The target is peptidyl-tRNA hydrolase.

Target sequence: MNTKQVIVMRTDTDPPMRKGKMIAQGAHASIAFLARQAGKGRLDLTPAQAHWMKSSFAKICLRVDSESDLMALYGQAKAAGLEVHLITDSGKTEFKEPTRTCLAIGPDEVAKIDAITGHLKLL

Starting nanobody, numbered sequentially along the chain: QLQLVESGGGLVQAGGSLRLSCTASGSVDGEGWFRQGPGKEREFVAYIFLSDGSTYYADSVKGRFTISRDNAKNTLYLQMNSLKSEDTAVYYCAADYRPDGELQDVWGKGTRVTVSS

Modelled complex:
């Protein structure tokens, strides 16, 4: 079993996200599959998630240049039954309005994630 | 706990139109339409965010399908125009549901659409 998580970042926002902003948004996306369980007091991990946690812990950062492309990936991941978390920045600091900035898919098997994101360019 | 009920499916000739509905039994954060054609994997069709009304479509349906929502009736719609045989599928609505702060992914049972040539 080979596992990874991908983080898909928009590079087209206005204003453009600085490096620190991208890192913070990506971190939010990466931990969301765990954070959604915080109220339970325990973590229930799938076999692929547990494997990822114990192995390479690989995170691959990819880019898209539109909100439409980001949302298409969100929909495709949901349709495939994959763990997916879309991040919306509230718009209180740098953006004028709430802004969808990135998403994370997985952790899961590389083959399942590549079926959706394998065509995307590295960030 | 949350229930999603689709309706409006049926048989329609190619080039025709059909409107699907999905009524939710409670509050949701966002909703979308998905479909599964014969022998195919489930695919994304359209999504709408309740917070700002933004809508998104798969490339295969852009310009032909319109997603909308009546928030007072808690009902999601999909207007399907210029239907093609490849649109034949079971259509599902799905919702992002957060009853106690923890996000859940909830799916309806589906409504069948058949497009005849």

All structures and binding effects described here are computed predictions, not experimental measurements.

Under Y47T and D96G, the predicted affinity of the binder falls far below that of the starting design. Binder Y47 originally rests against Y74 on a target helix, while binder D96 hydrogen-bonds to that tyrosine and forms a salt bridge with target K78. The mutant has no reliable pose. Losing an aromatic ring and a carboxylate together plausibly leaves too little to hold this helix.

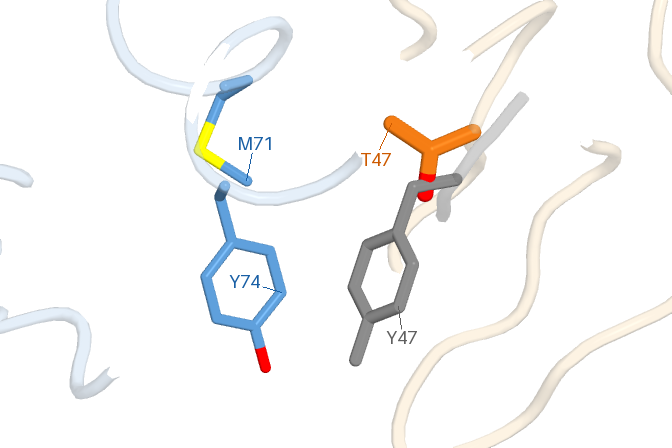
Y47T beside target M71 and Y74, with the old side chain in gray, the new one in orange and target residues in blue. Throughout, dashed lines are the polar contacts of just the one model drawn; the text goes by what most predictions agree on, which may be fewer bonds.

With Y56W, D96I and E102D, modelled binding comes out weaker than for the starting design. Binder W56 lies against target E67, S68 and M71 but lacks the tyrosine's hydrogen bonds to target E67 and R100. Nonpolar binder I96 only grazes target Y74 and K78. Binder D102 gains a salt bridge to target K40, which apparently does not make up for the lost polar contacts.

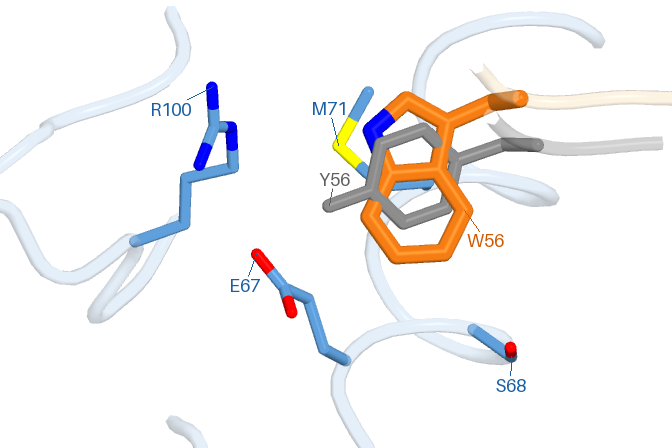
Y56W with target E67, S68, M71 and R100.

The F49A, S54Q, Y56H mutant is predicted to bind the target much worse than the starting design. Before the swaps, binder F49 sits against target M71, L86 and R100, and binder S54 and Y56 both hydrogen-bond to that arginine. Afterwards the binder cannot be placed with confidence. Alanine probably leaves a gap where the phenyl ring was, though any of the three swaps may contribute.

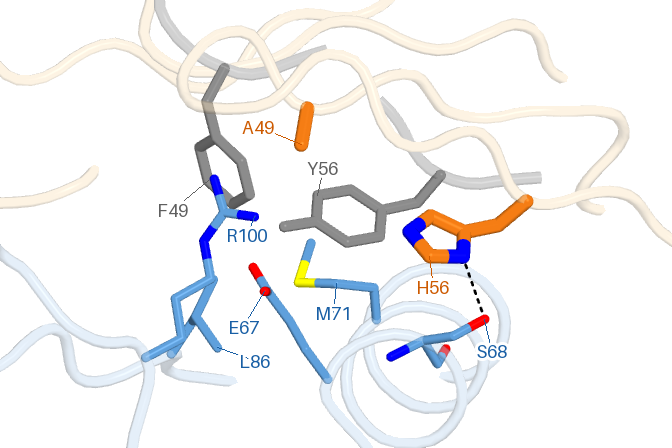
Y56H and F49A among target E67, S68, M71, L86 and R100.

The binder bearing Y56R and D96Y is expected to stick to the target far less well than the starting design. No dependable pose emerges, so only the old contacts offer clues. Arginine replaces a ring that covers target M71 and could bring positive charge near target R100, while tyrosine at binder position 96 cannot supply the negative charge that pairs with target K78.

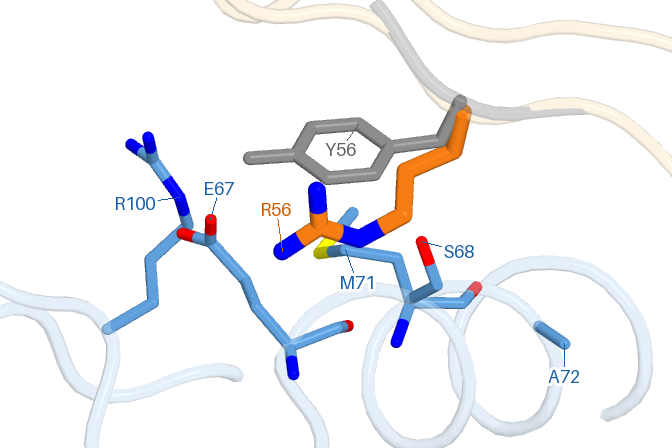
Y56R, laid onto the earlier design's pose, with target E67, S68, M71, A72 and R100.

The sequence containing G30S, F49I and D96I is computed to bind much more loosely than the starting design. Binder G30 has no lasting target contact to lose, whereas F49 and D96 both sit in the interface. The mutant's placement is uncertain. Isoleucine keeps position 49 hydrophobic but lacks the flat ring that seems to suit target M71, L86 and R100, and at position 96 it can form neither of the aspartate's polar bonds.

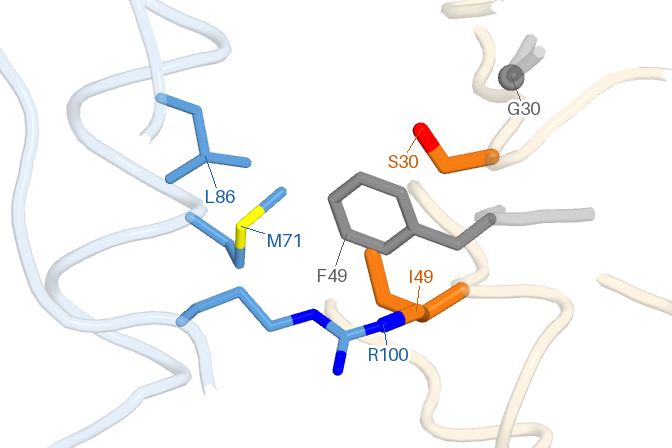
F49I and G30S with target M71, L86 and R100.

Under D29E, D52Q and D105G, predicted affinity moves upward from the starting design. Binder Q52 trades a salt bridge with target R100 for hydrogen bonds to that residue and the backbone of target P98. Binder G105 gives up a salt bridge with target K78, and position 29 makes no steady contact in either form. Elsewhere, binder E102 gains contact with target A35, while binder S54 and Y56 lose their hydrogen bonds to target R100. These mixed changes do not clearly explain the gain. All three swaps are carried forward in the best design so far.

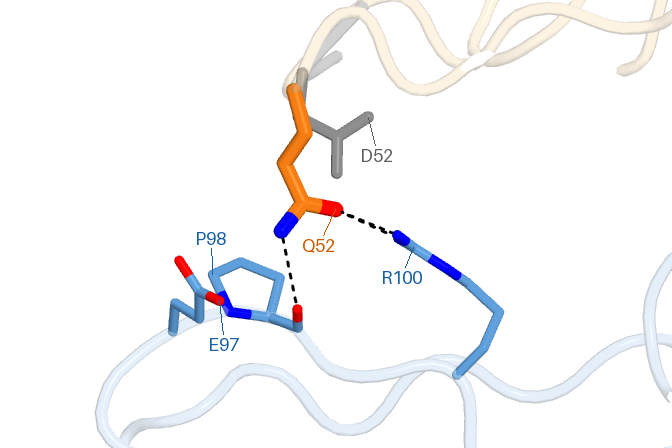
D52Q beside target E97, P98 and R100.

With A94W, D96W and E102W, computed binding comes out far weaker than for the best design so far. In that design, binder A94 and D96 lie by target K78, and binder E102 hydrogen-bonds to target H28 while resting on the target's helical A32, A35 and R36. The mutant finds no convincing pose, perhaps because three bulky indoles crowd these sites while displacing two acidic groups.

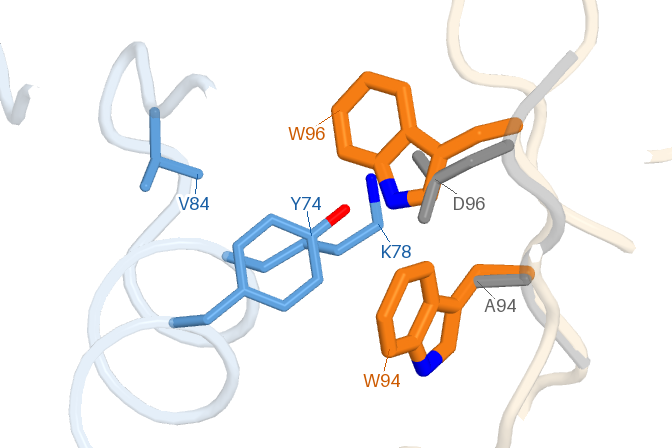
D96W and A94W, laid onto the earlier design's pose, with target Y74, K78 and V84.

The L103K, Q104K, G105D mutant is predicted to bind worse than the best design so far. Binder K103 touches the target only lightly, as the leucine does, and K104 loses the glutamine's packing and backbone hydrogen bond at target R36. Binder D105 regains the salt bridge to target K78, and binder E102 forms one with target R36 but leaves A35. The two lysines may be unwelcome near these positively charged target residues, outweighing the new salt bridges.

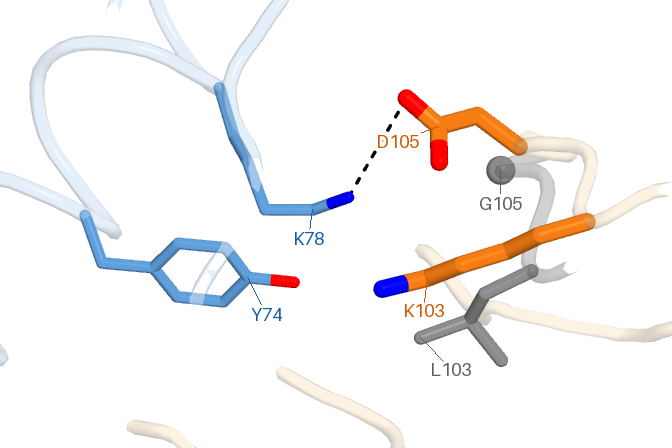
L103K and G105D with target Y74 and K78, the old binder laid onto the new pose.

The binder bearing F49R, D100N and E102G is modelled as sticking much worse than the best design so far. It has no trustworthy pose. Arginine at position 49 would bring a charge to the hydrophobic target M71 and L86, close to the like charge of target R100. Glycine removes the side chain that reaches target H28, while binder D100 has only a glancing contact with target R36 to lose.

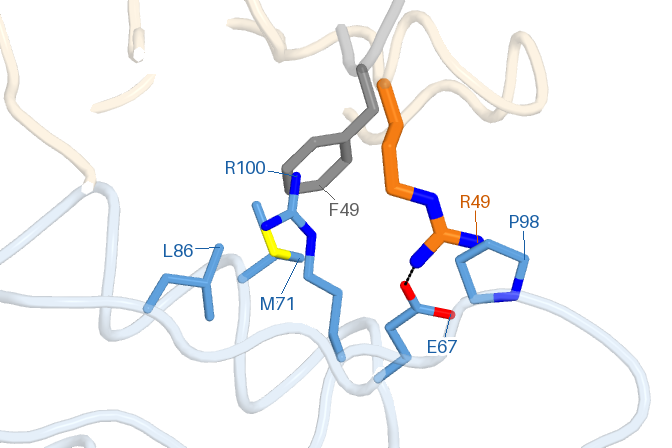
F49R among target E67, M71, L86, P98 and R100.

The sequence containing Y56R, D96A and E102L is expected to bind far more loosely than the best design so far. The swaps remove the groups that hydrogen-bond to target E67, Y74 and H28, along with the charge partner of target K78. The mutant cannot be positioned reliably, and the loss cannot be assigned to any one swap.

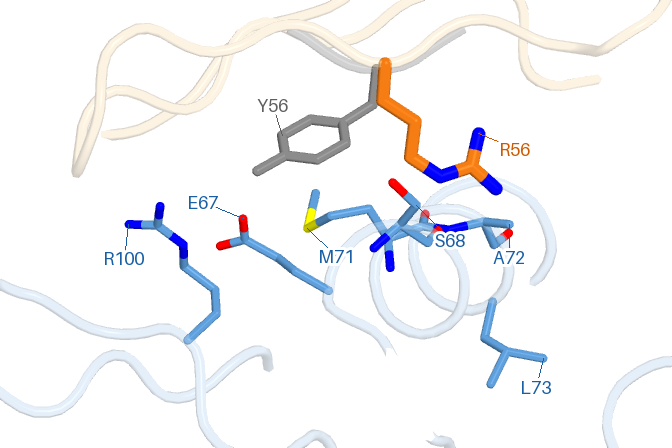
Y56R, laid onto the earlier design's pose, with target E67, S68, M71, A72, L73 and R100.

Under A94E, E102Y and G105Q, predicted affinity drops sharply from the best design so far. Binder A94 and G105 are small residues that just brush target K78, and binder E102 fits against target H28, A32, A35 and R36. All three replacements are larger, so crowding is a possible cause, but there is no firm pose to confirm it.

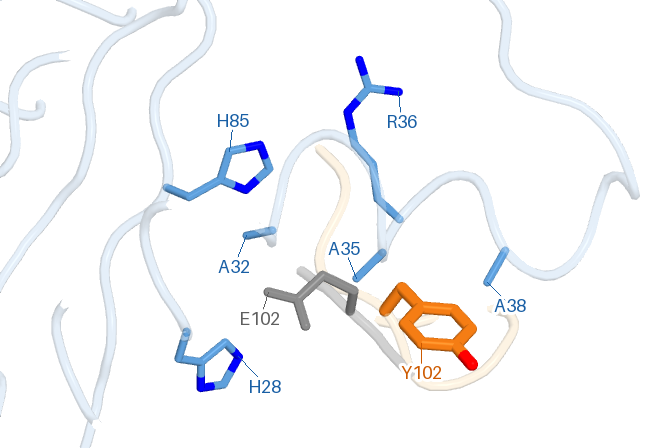
E102Y, laid onto the earlier design's pose, with target H28, A32, A35, R36, A38 and H85.

With Y47V and Q104E, modelled binding comes out much weaker than for the best design so far. Binder Y47 covers target M71 and Y74 in that design, and binder Q104 hydrogen-bonds to the backbone of target R36. How the mutant sits is unresolved. Valine is probably too short to replace the ring, and glutamate lacks the hydrogen-bond donor of the glutamine amide.

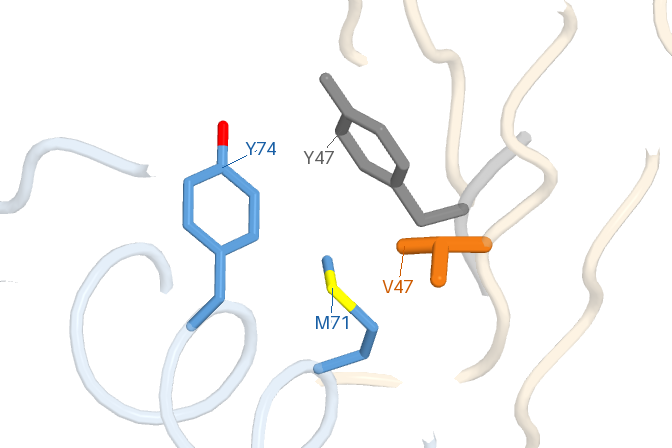
Y47V beside target M71 and Y74.

The F49V, Y56L mutant is computed to bind far worse than the best design so far. Both original rings lean on target M71, and the tyrosine also hydrogen-bonds to target E67. The replacements are hydrophobic yet yield no reliable pose, which suggests that this patch needs the reach and shape of the rings, the tyrosine's hydroxyl, or both.

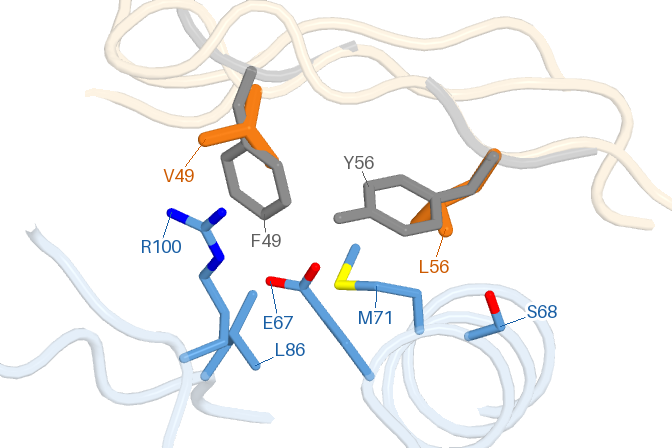
Y56L and F49V, laid onto the earlier design's pose, with target E67, S68, M71, L86 and R100.

The binder bearing Q52D, D96E and E102Q is predicted to stick less well than the best design so far. Binder D52 and S54 recover their original bonds to target R100, and binder E96 keeps the aspartate's bonds to target Y74 and K78. Binder Q102 stays on target A35 and R36 but loses H28 and A32. That loss, or strain from the longer side chain at position 96, could account for the decline.

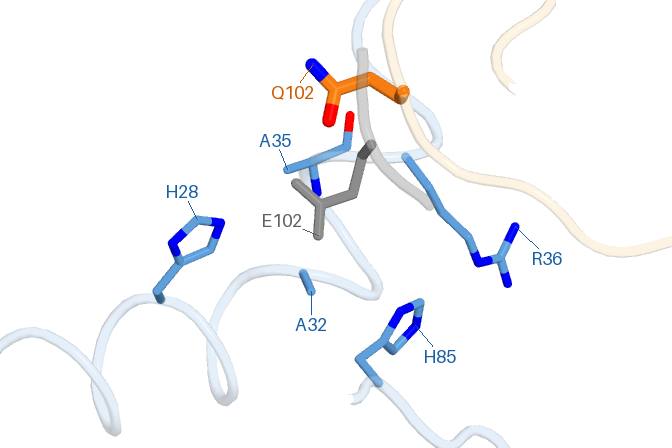
E102Q with target H28, A32, A35, R36 and H85.

The sequence containing D100T and E102L is modelled as binding more tightly than the best design so far. Binder position 100 goes from grazing target R36 to having no steady contact. Binder L102 rests on target A35 and R36, without the glutamate's contacts to H28 and A32. Leucine may suit the nonpolar parts of this helix, or shedding negative charge may help the binder's loop, but the contacts alone do not explain the gain. Both swaps are carried forward.

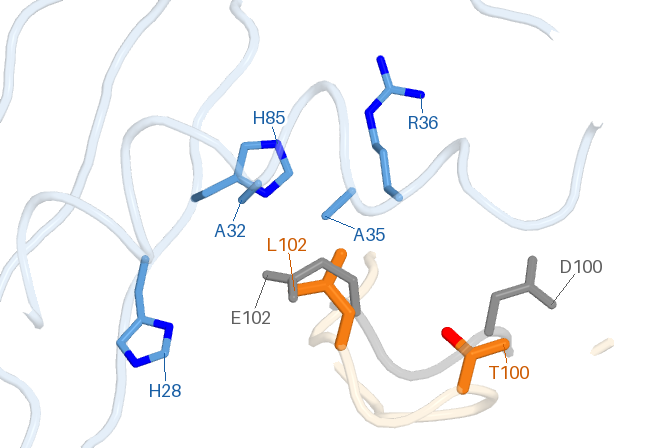
E102L and D100T with target H28, A32, A35, R36 and H85.

Under Y47G and L102S, expected affinity moves far below that of the best design so far. Glycine removes the ring lying on target M71 and Y74, and small, polar serine offers less surface than leucine to target A35 and R36. No clear pose remains, consistent with weakened packing at two separate patches.

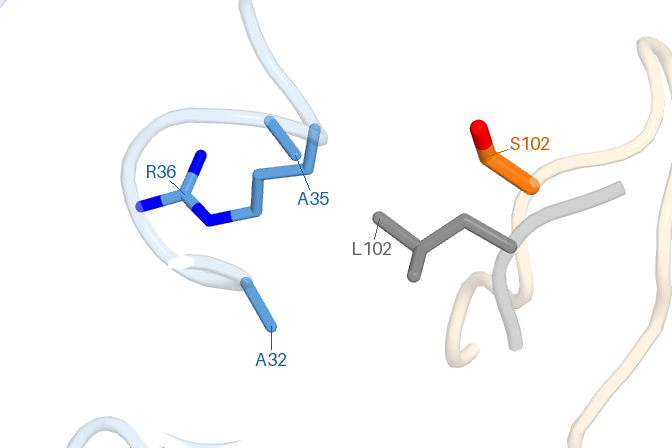
L102S, laid onto the earlier design's pose, with target A32, A35 and R36.

With Q52D, L103Y and G105D, predicted binding comes out far weaker than for the best design so far. Binder D52 exchanges the glutamine's hydrogen bonds for a salt bridge to target R100. Target K78 gains a hydrogen bond from binder Y103 and a salt bridge from binder D105, but loses its packing against binder W107. The new polar partners may draw the lysine away from a more useful contact with the tryptophan.

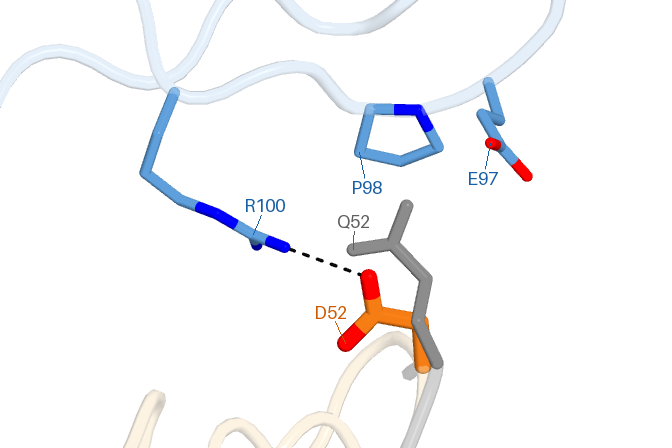
Q52D beside target E97, P98 and R100.

The Q52D, L102E, L103Y mutant is computed to bind much worse than the best design so far. Binder D52 again pairs with target R100, but the binder shifts on the target. Binder E102 only skims target R36, and Y103 brushes target R36 and K78 in place of the leucine's light contact with target L86. The larger residue at position 103 may be unseating the loop.

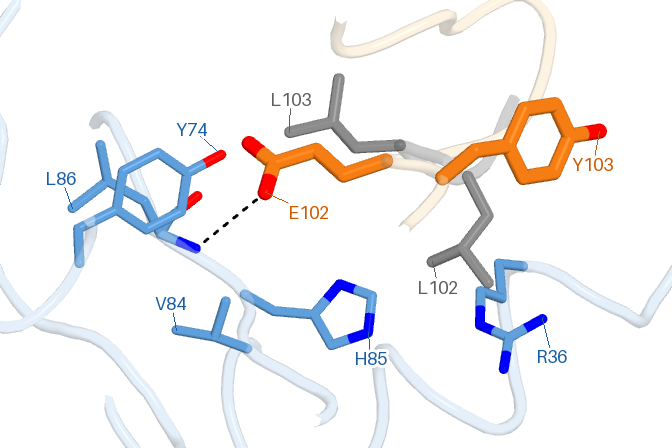
L102E and L103Y with target R36, Y74, V84, H85 and L86, the old binder laid onto the new pose.

The binder bearing L50V, Q52D and L102E is predicted to stick better than the best design so far. Binder D52 and S54 both bond to target R100, binder E102 regains target H28 and A32, and binder T100 and Q104 gain hydrogen bonds to the backbone of target R36. Position 50 has no steady target contact before or after, so any effect of valine is probably indirect. The previous mutant shares Q52D and L102E, so the gap between the two points to harm from L103Y, help from L50V, or both. All three swaps are kept.

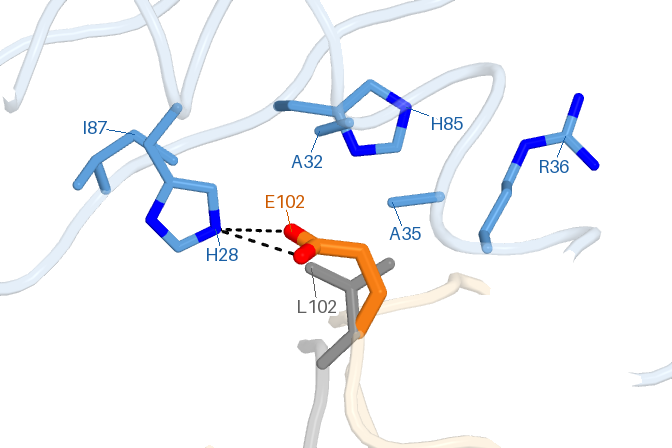
L102E with target H28, A32, A35, R36, H85 and I87.

The L50V, Q52D, L102E mutant is the best design overall, with a confidently modelled interface and far stronger predicted binding than the starting design. Its net differences from the start are D29E, L50V, D100T and D105G.

Final sequence: QLQLVESGGGLVQAGGSLRLSCTASGSVEGEGWFRQGPGKEREFVAYIFVSDGSTYYADSVKGRFTISRDNAKNTLYLQMNSLKSEDTAVYYCAADYRPTGELQGVWGKGTRVTVSS

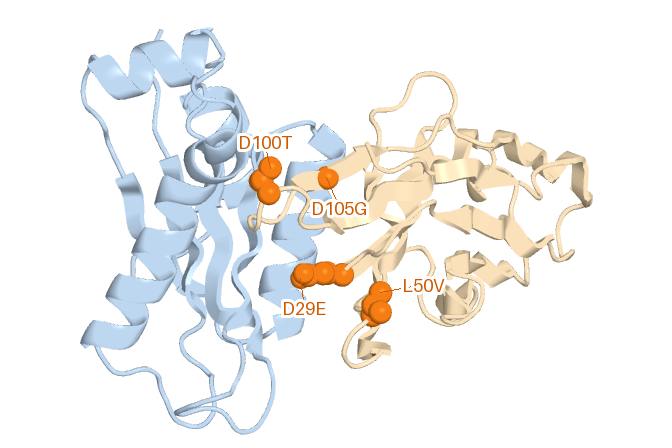
The whole final complex, with the target in pale blue, the binder in pale orange and side chains that differ from the start as orange spheres.

The predictions favor a binder that lays aromatic side chains along the target helix running through M71, Y74 and K78. Binder Y47, F49 and Y56 gather around target M71, while binder F34, F44 and W107, which no mutant alters, cover the stretch from target G75 to A79. Among polar contacts, the predictions favor a short acid at binder position 96 for target Y74 and K78, and aspartate or glutamine at 52 for target R100, with binder S54 supporting the aspartate. Against target A35 and R36, binder position 102 can be leucine or glutamate, the latter also reaching target H28, and binder T100 and Q104 supply hydrogen bonds to the target backbone.

The predictions disfavor mutants that replace the rings at binder positions 47, 49 or 56, change D96, enlarge A94 or G105, put lysine or tyrosine at 103, or place a charge at 104. An extra salt bridge to target K78 is no assurance of better predicted binding. Because every mutant combines several swaps, these preferences are firmer as a pattern than for any single position.